Q: What surface of the target does the binder cover?

A: The target is an IDEAL domain-containing protein from Bacillaceae. The binder, a nanobody, covers several strands, a neighboring helix and a loop, using much of CDR3 along with other CDR and framework residues. Structures and binding changes alike are computed predictions, not laboratory measurements.

Q: Here are the sequences, each numbered sequentially rather than by an antibody scheme.

Target: MDVNGKIIQGEFDRINDEFVLNQVKHFTTQSTLNKDQMDSIYDYLMNHKDEEDGQILTLNEQMLVRLSQEESSQFIEDLNQIRDLYE

Starting nanobody: EVQLVESGGGVVQPGRSLRLSCAASGFTLSSYSVHWVRQAPGKGLEWIGNIRSSGSTKYNPSLKSLVTISRDDSTNTLYLQMNSLRAEDTAIYYCARSVIRSSTPGALGVLDSWGKGTLVTVSS

Folding the sequences together gives this model.
């Protein structure tokens, strides 16, 4: 099932109960996230949503991507929608 | 409280080697993916590599032959060994922890804790 959020895109694999992340902002990636990993990311970002400097991601274990505070908020919104897809 | 403290920086001559340390407290290093990142003067952040909870490592392809990351679980300390240092290796070196504990290669990381950095200057 394709998921097209505000800042992330990917596919939810209902067979394996996993989200395949394919894009963050304009950067292409490929990362598979199970429910526990998704919840860990979500909880961290929610607890730090007020940080003005935003957050730093690693994509493909090579690329550093900065998310502004606004982009982090968009990321949180996208994750919250995806979290509802897990069993 | 989660803390990461880098040390071992300084002025070194080109061609020399240097080992940096990252002392961790408030969490167990072997439970997380932990990264080395650097920032040269006037440039953005550059990813050096990581060590996953499994102990496996991955490196920036442009640096792979020059660096080695290791971890001492008994002292909760991360190391970066750098060889054949060049002037372009002059940078502030940081260690940082990812919030995701899984060691799947290529996994997304969210760097939730950073050290203050240690300066390495490569100069004659």
């Amino acid at each position: 099932m394709d998921v097209n959020g505000k800042i992330i895109q990917g596919e939810f694999d209902r067979i394996n109960d996993e989200f395949v992340l394919n894009q963050v902002k304009h950067f292409t990636t490929q990362s598979t996230l199970n429910k526990d990993q998704m919840d860990s990311i979500y909880d961290y970002l929610m607890n730090h949503k007020d940080e003005e400097d935003g957050q730093i991601l690693t994509l493909n274990e090579q690329m550093l991507v900065r998310l502004s505070q606004e982009e982090s908020s968009q990321f949180i919104e996208d994750l919250n929608q995806i979290r509802d897809l897990y069993e | 409280e989660v803390q990461l403290v880098e040390s071992g920086g300084g002025v070194v001559q080109p061609g020399r080697s240097l080992r940096l340390s990252c002392a961790a407290s408030g969490f167990t290093l072997s439970s997380y993916s932990v990264h080395w990142v650097r920032q040269a003067p006037g440039k953005g952040l550059e990813w050096i590599g990581n060590i996953r909870s499994s102990g496996s490592t991955k490196y920036n392809p442009s640096l792979k032959s020059l660096v080695t990351i290791s971890r001492d679980d008994s002292t909760n300390t991360l190391y970066l060994q750098m060889n054949s240092l060049r002037a372009e290796d002059t940078a502030i070196y940081y260690c940082a922890r990812s919030v995701i504990r899984s060691s799947t290669p290529g996994a997304l990381g969210v760097l939730d804790s950073w050290g203050k950095g240690t300066l390495v200057t490569v100069s004659s």

Each design modifies the parent, the best design so far. What does K58N do in CDR2?

A: Binder K58 hydrogen-bonds to the backbone of target N60. With asparagine, predicted affinity rises, and this design becomes the parent. N58 bonds to the backbone of target E61 instead, so a shorter polar side chain may fit this loop better.

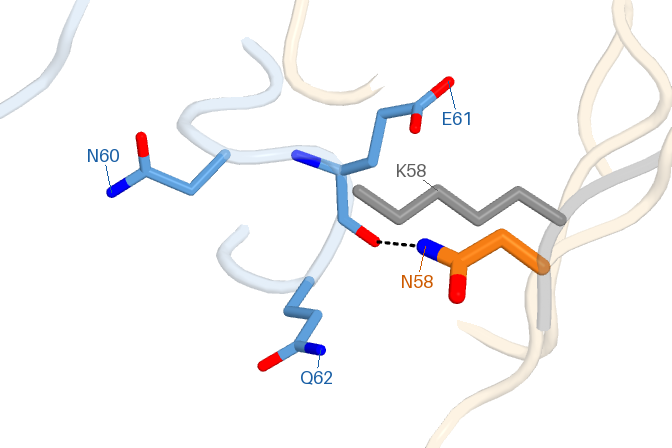
K58N beside target N60, E61 and Q62, with the old side chain gray, the new one orange and target residues blue. Here and below, any dashes link polar atoms that lie close in one sampled model; the discussion ignores those that don't recur across predictions.

Q: What about S103L in CDR3?

A: S103 has no stable contact with the target. The design is a much poorer predicted binder. Leucine finds no partner either, while binder V99 shifts from target S40 and I41 to Y44, suggesting an indirect effect on CDR3's shape.

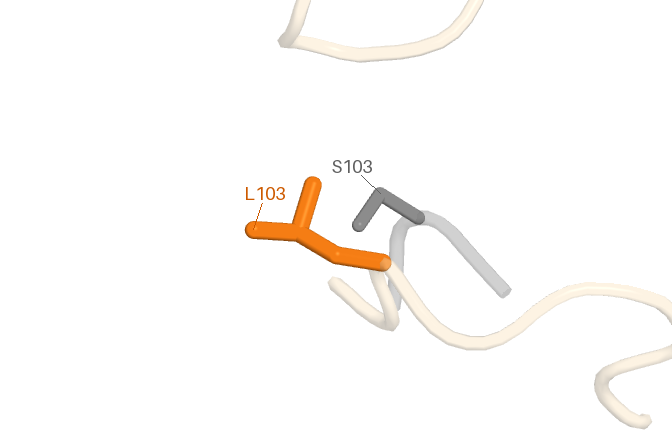
S103L, with no target residue near enough to draw.

Q: And V99L with D112V, both in CDR3?

A: In the parent, V99 rests against target S40 and I41, and D112 against Y44. The pair is expected to give a stronger binder and is carried forward. L99 touches I41 and Y44, and V112 stays on Y44. More nonpolar surface probably suits this helix face, though neither substitution can be credited alone.

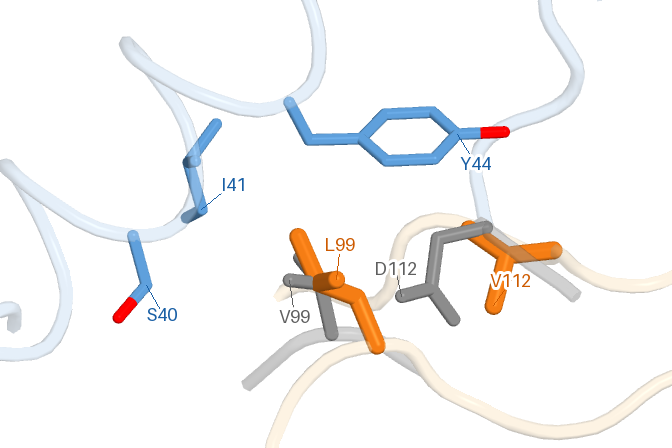
V99L and D112V beside target S40, I41 and Y44.

Q: What happens with R52W in CDR2 and V110I in CDR3?

A: R52 forms a salt bridge with target E61, and V110 nestles among target I41, Y44 and L57. Predicted affinity falls sharply. I110 keeps those neighbors, but W52 merely lies against E61, and binder N50 loses its hydrogen bond there. Lost polar pairing may contribute, as may isoleucine's extra bulk.

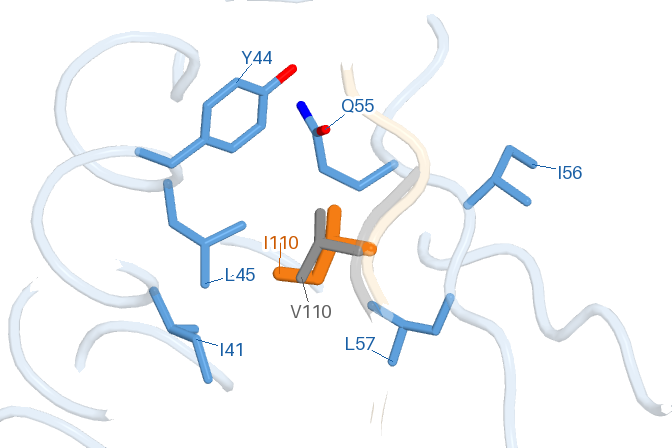
V110I among target residues including I41, Y44 and L57.

Q: How does V110F fare alone?

A: It replaces that same valine against target I41, Y44 and L57, and a far weaker binder is expected. The ring leaves Y44 and reaches target L45, Q55, L67 and F75. Despite those new contacts, it is probably too large for the site.

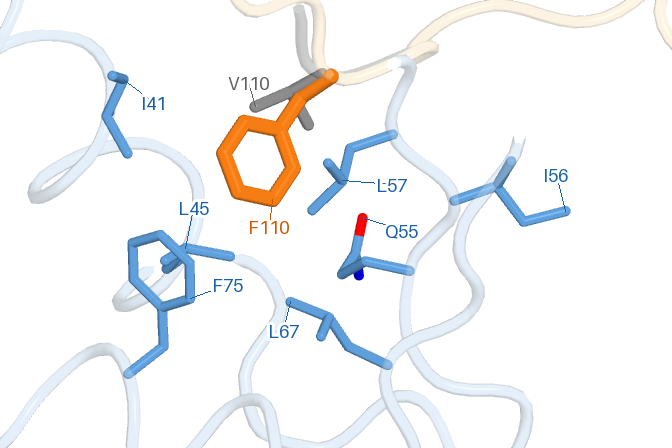
V110F with target residues including I41, L45, L57, L67 and F75.

Q: And its neighbor, with L111F?

A: L111 pairs its backbone with that of target I56 and leans on I56 and T58. Predicted affinity drops steeply. Phenylalanine keeps these contacts and adds target L64, but hydrogen bonds from binder N58 to target E61 and binder L108 to target S31 disappear. The ring may nudge the surrounding interface out of place.

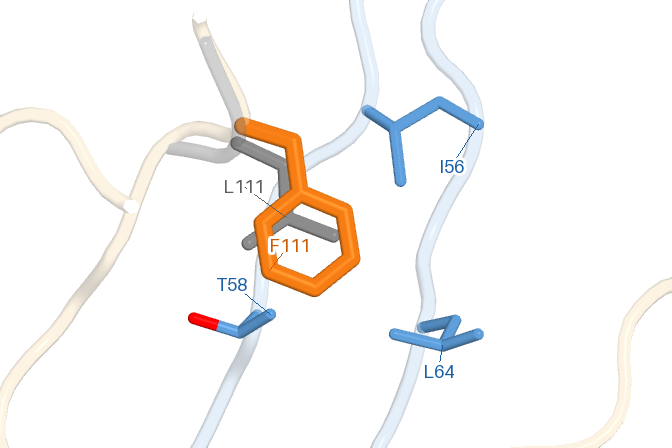
L111F beside target I56, T58 and L64.

Q: What about R52H with L111N?

A: These replace the arginine paired with target E61 and the leucine on target I56 and T58. The result is a much poorer predicted binder. Its placement on the target is too uncertain for contacts to explain why.

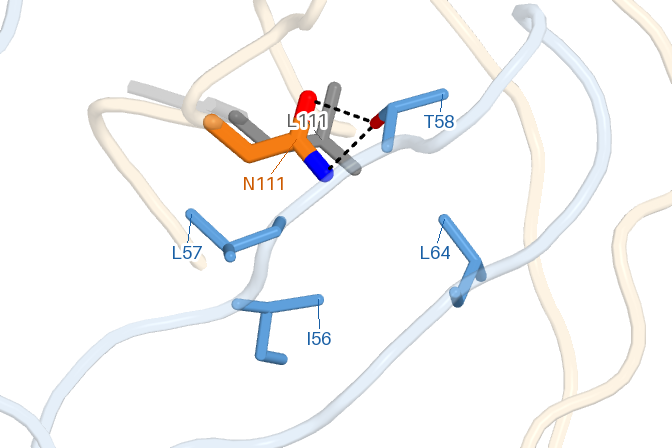
L111N near target I56, L57, T58 and L64.

Q: What do S98N and S102N do in CDR3?

A: Neither serine touches the target consistently. This design is a better predicted binder and becomes the parent. N98 only grazes target T58, and N102 has no regular partner, so the contacts leave the gain unexplained.

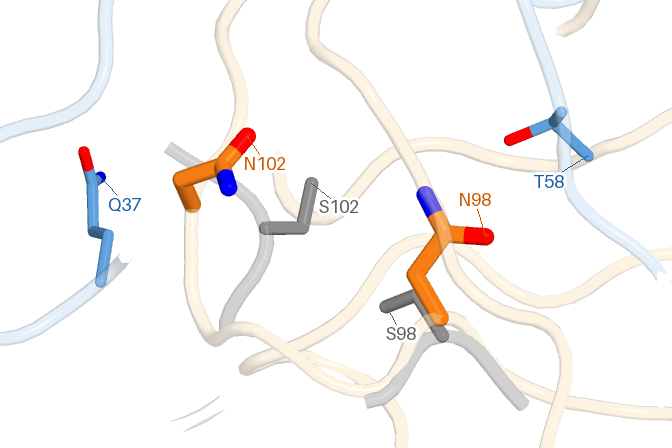
S98N and S102N with target Q37 and T58.

Q: How about H35Q in CDR1 with G109W in CDR3?

A: H35 brushes target T58 and E61, while G109 hydrogen-bonds through its backbone to T58. Predicted affinity falls a long way. W109 preserves that bonding and Q35 still skims E61, but binder N50 loses target E61, and binder L108 moves from target L57 to L59. Crowding by tryptophan is plausible, though H35Q may contribute.

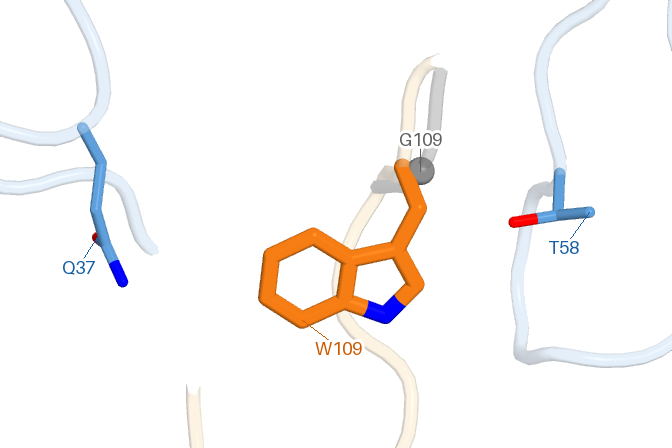
G109W near target Q37 and T58.

Q: What does L111F do in the current parent?

A: L111 still lies along target I56 and T58. The design is expected to be a weaker binder. F111 again adds target L64, while binder I100 comes away from target Q37 and I41. In both parents, fitting the ring seems to cost contacts elsewhere.

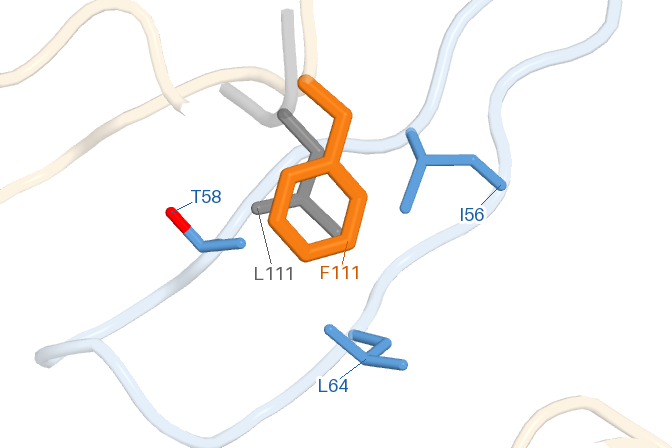
L111F with target I56, T58 and L64.

Q: And G109N by itself?

A: The glycine's backbone bonds to both the backbone and side chain of target T58. Predicted affinity is essentially unchanged, so the parent stays. N109 retains the backbone pairing, suggesting that glycine is not essential here.

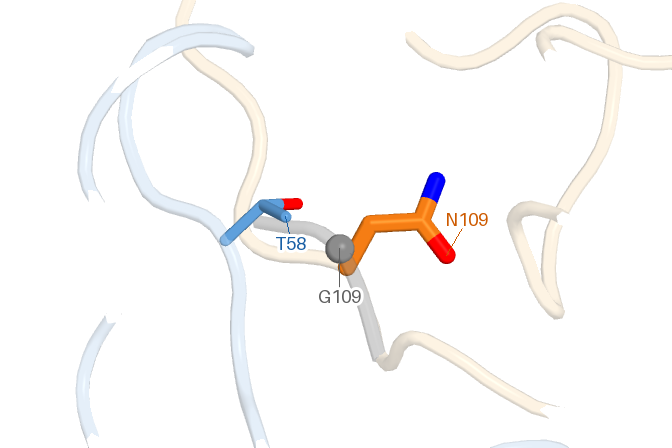
G109N beside target T58.

Q: What about Y59L in CDR2?

A: Y59 makes only glancing contact with target Q62. Predicted binding holds about level, and the substitution is not kept. Leucine has no lasting contact, consistent with a peripheral position.

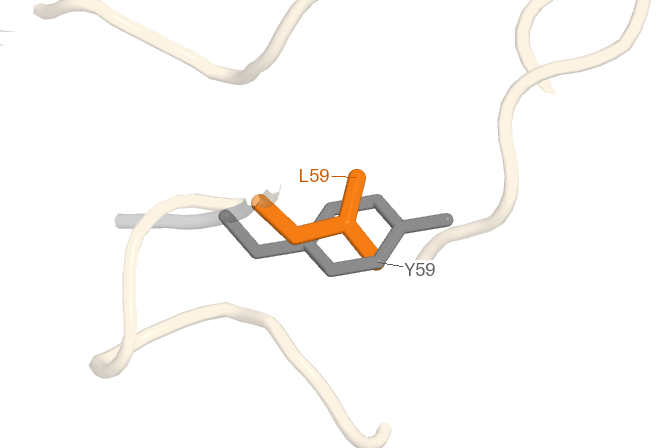
Y59L, with no target residue close enough to show.

Q: What comes of R52Y with L99R?

A: R52 pairs with target E61, and L99 covers target I41 and Y44. This is expected to be a much weaker binder. Y52 touches E61 without a salt bridge, binder N50 loses E61, and R99 keeps only Y44. Removing charge at the acidic loop and adding it at the nonpolar helix face could both hurt.

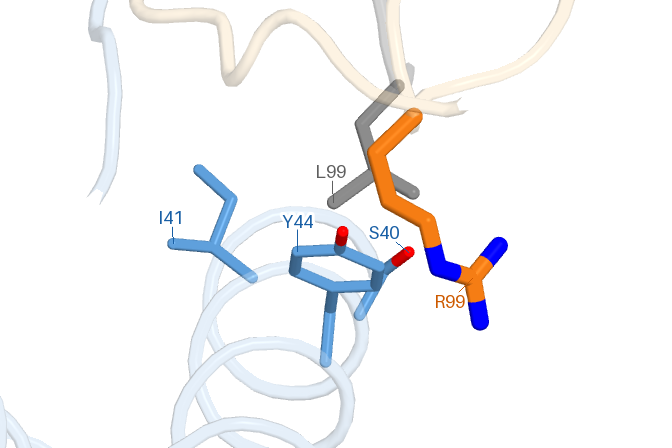
L99R beside target S40, I41 and Y44.

Q: And R52N with G109Y?

A: The original residues hold target E61 and T58, respectively. Predicted affinity falls greatly. Y109 keeps the backbone pairing with T58 and hydrogen-bonds to E61, but binder N52 and N50 do not engage E61. Tyrosine's bond apparently cannot make up for this, and its bulk may add strain.

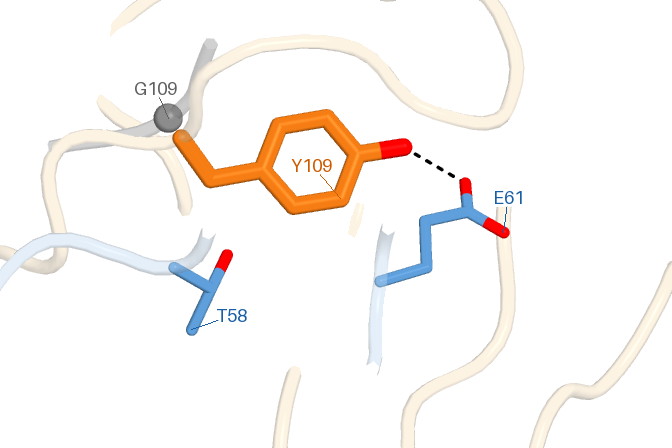
G109Y beside target T58 and E61.

Q: What about N98G with L108S in CDR3?

A: N98 lightly touches target T58, while L108 sits against target L21 and L57, its backbone bonded to target S31. The design is a poorer predicted binder. G98 loses contact, and S108 trades L21 and L57 for target L59 and new hydrogen bonds to S31 and the N60 backbone. These may not repay the lost hydrophobic packing, although glycine could also loosen CDR3.

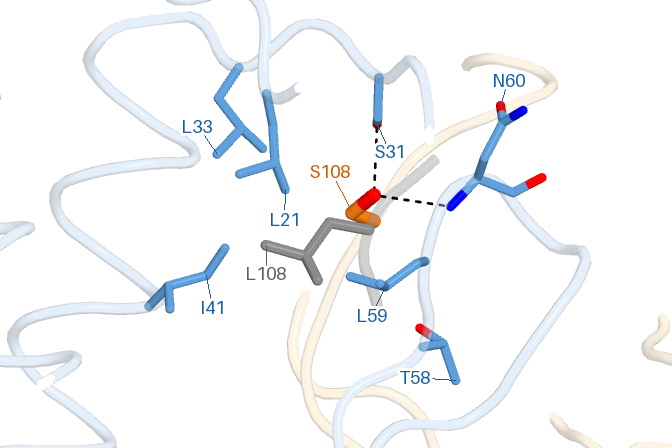
L108S among target residues including L21, S31, L59 and N60.

Q: How do R52A and L99V fare?

A: R52 supplies the salt bridge to target E61, and L99 meets target I41 and Y44. Predicted affinity falls. V99 keeps both helix contacts, whereas A52 no longer reaches the target. The missing salt bridge is a likely cause, but the smaller valine may matter too.

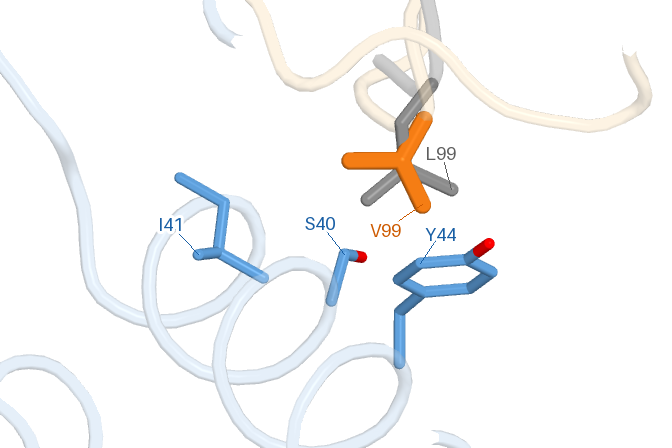
L99V beside target S40, I41 and Y44.

Q: And N58H in CDR2 with I100Y in CDR3?

A: In this parent, N58 hydrogen-bonds to target E61, and I100 rests on target Q37 and I41. A weaker binder is expected. H58 only brushes target Q62, while Y100 keeps the helix contacts and adds target S40. The lost bond to E61 may be responsible, though the substitutions' effects cannot be separated.

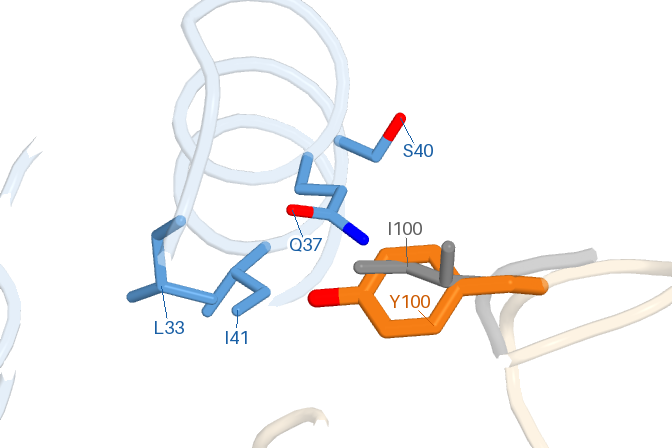
I100Y near target L33, Q37, S40 and I41.

Q: Which design is best overall?

A: The one carrying K58N, S98N, V99L, S102N and D112V. It is a far better predicted binder than the start, with a confidently modelled interface.

Its sequence: EVQLVESGGGVVQPGRSLRLSCAASGFTLSSYSVHWVRQAPGKGLEWIGNIRSSGSTNYNPSLKSLVTISRDDSTNTLYLQMNSLRAEDTAIYYCARNLIRNSTPGALGVLVSWGKGTLVTVSS

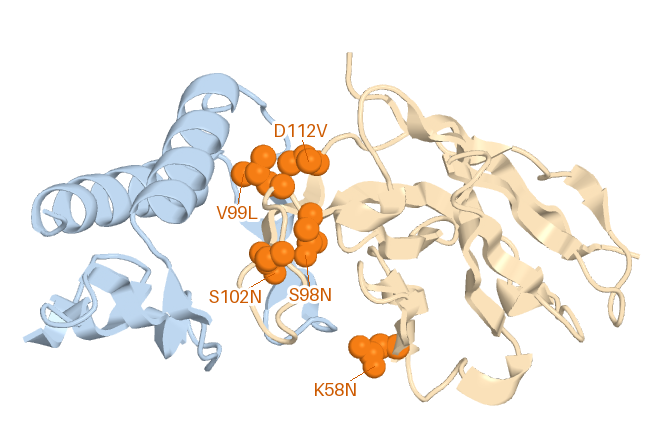
The final complex, with the target pale blue, the binder pale orange and side chains that differ from the start as orange spheres.

Q: So what does this target want from a binder?

A: The predictions favor polar partners around target E61: a positive charge at binder R52, supported by the amides of N50 and N58. Every design replacing R52 is a poorer predicted binder, although each carries another substitution too.

On the target helix around I41 and Y44, they favor aliphatic side chains: binder L99, I100, V110 and V112. Along the strands, binder G109 and L111 pair backbones with target T58 and I56, and binder L108 covers target L21 and L57. The nanobody's framework residues V37, L45, W47 and W114 extend this nonpolar surface over target I56 and L64.

The predictions argue most directly against phenylalanine at binder positions 110 and 111, and leucine at 103. Less certainly, because the evidence comes from paired substitutions, they disfavor aromatics at 109, arginine at 99 and serine at 108. Overall, they favor side chains that fit while preserving neighboring contacts over those that simply reach more of the target.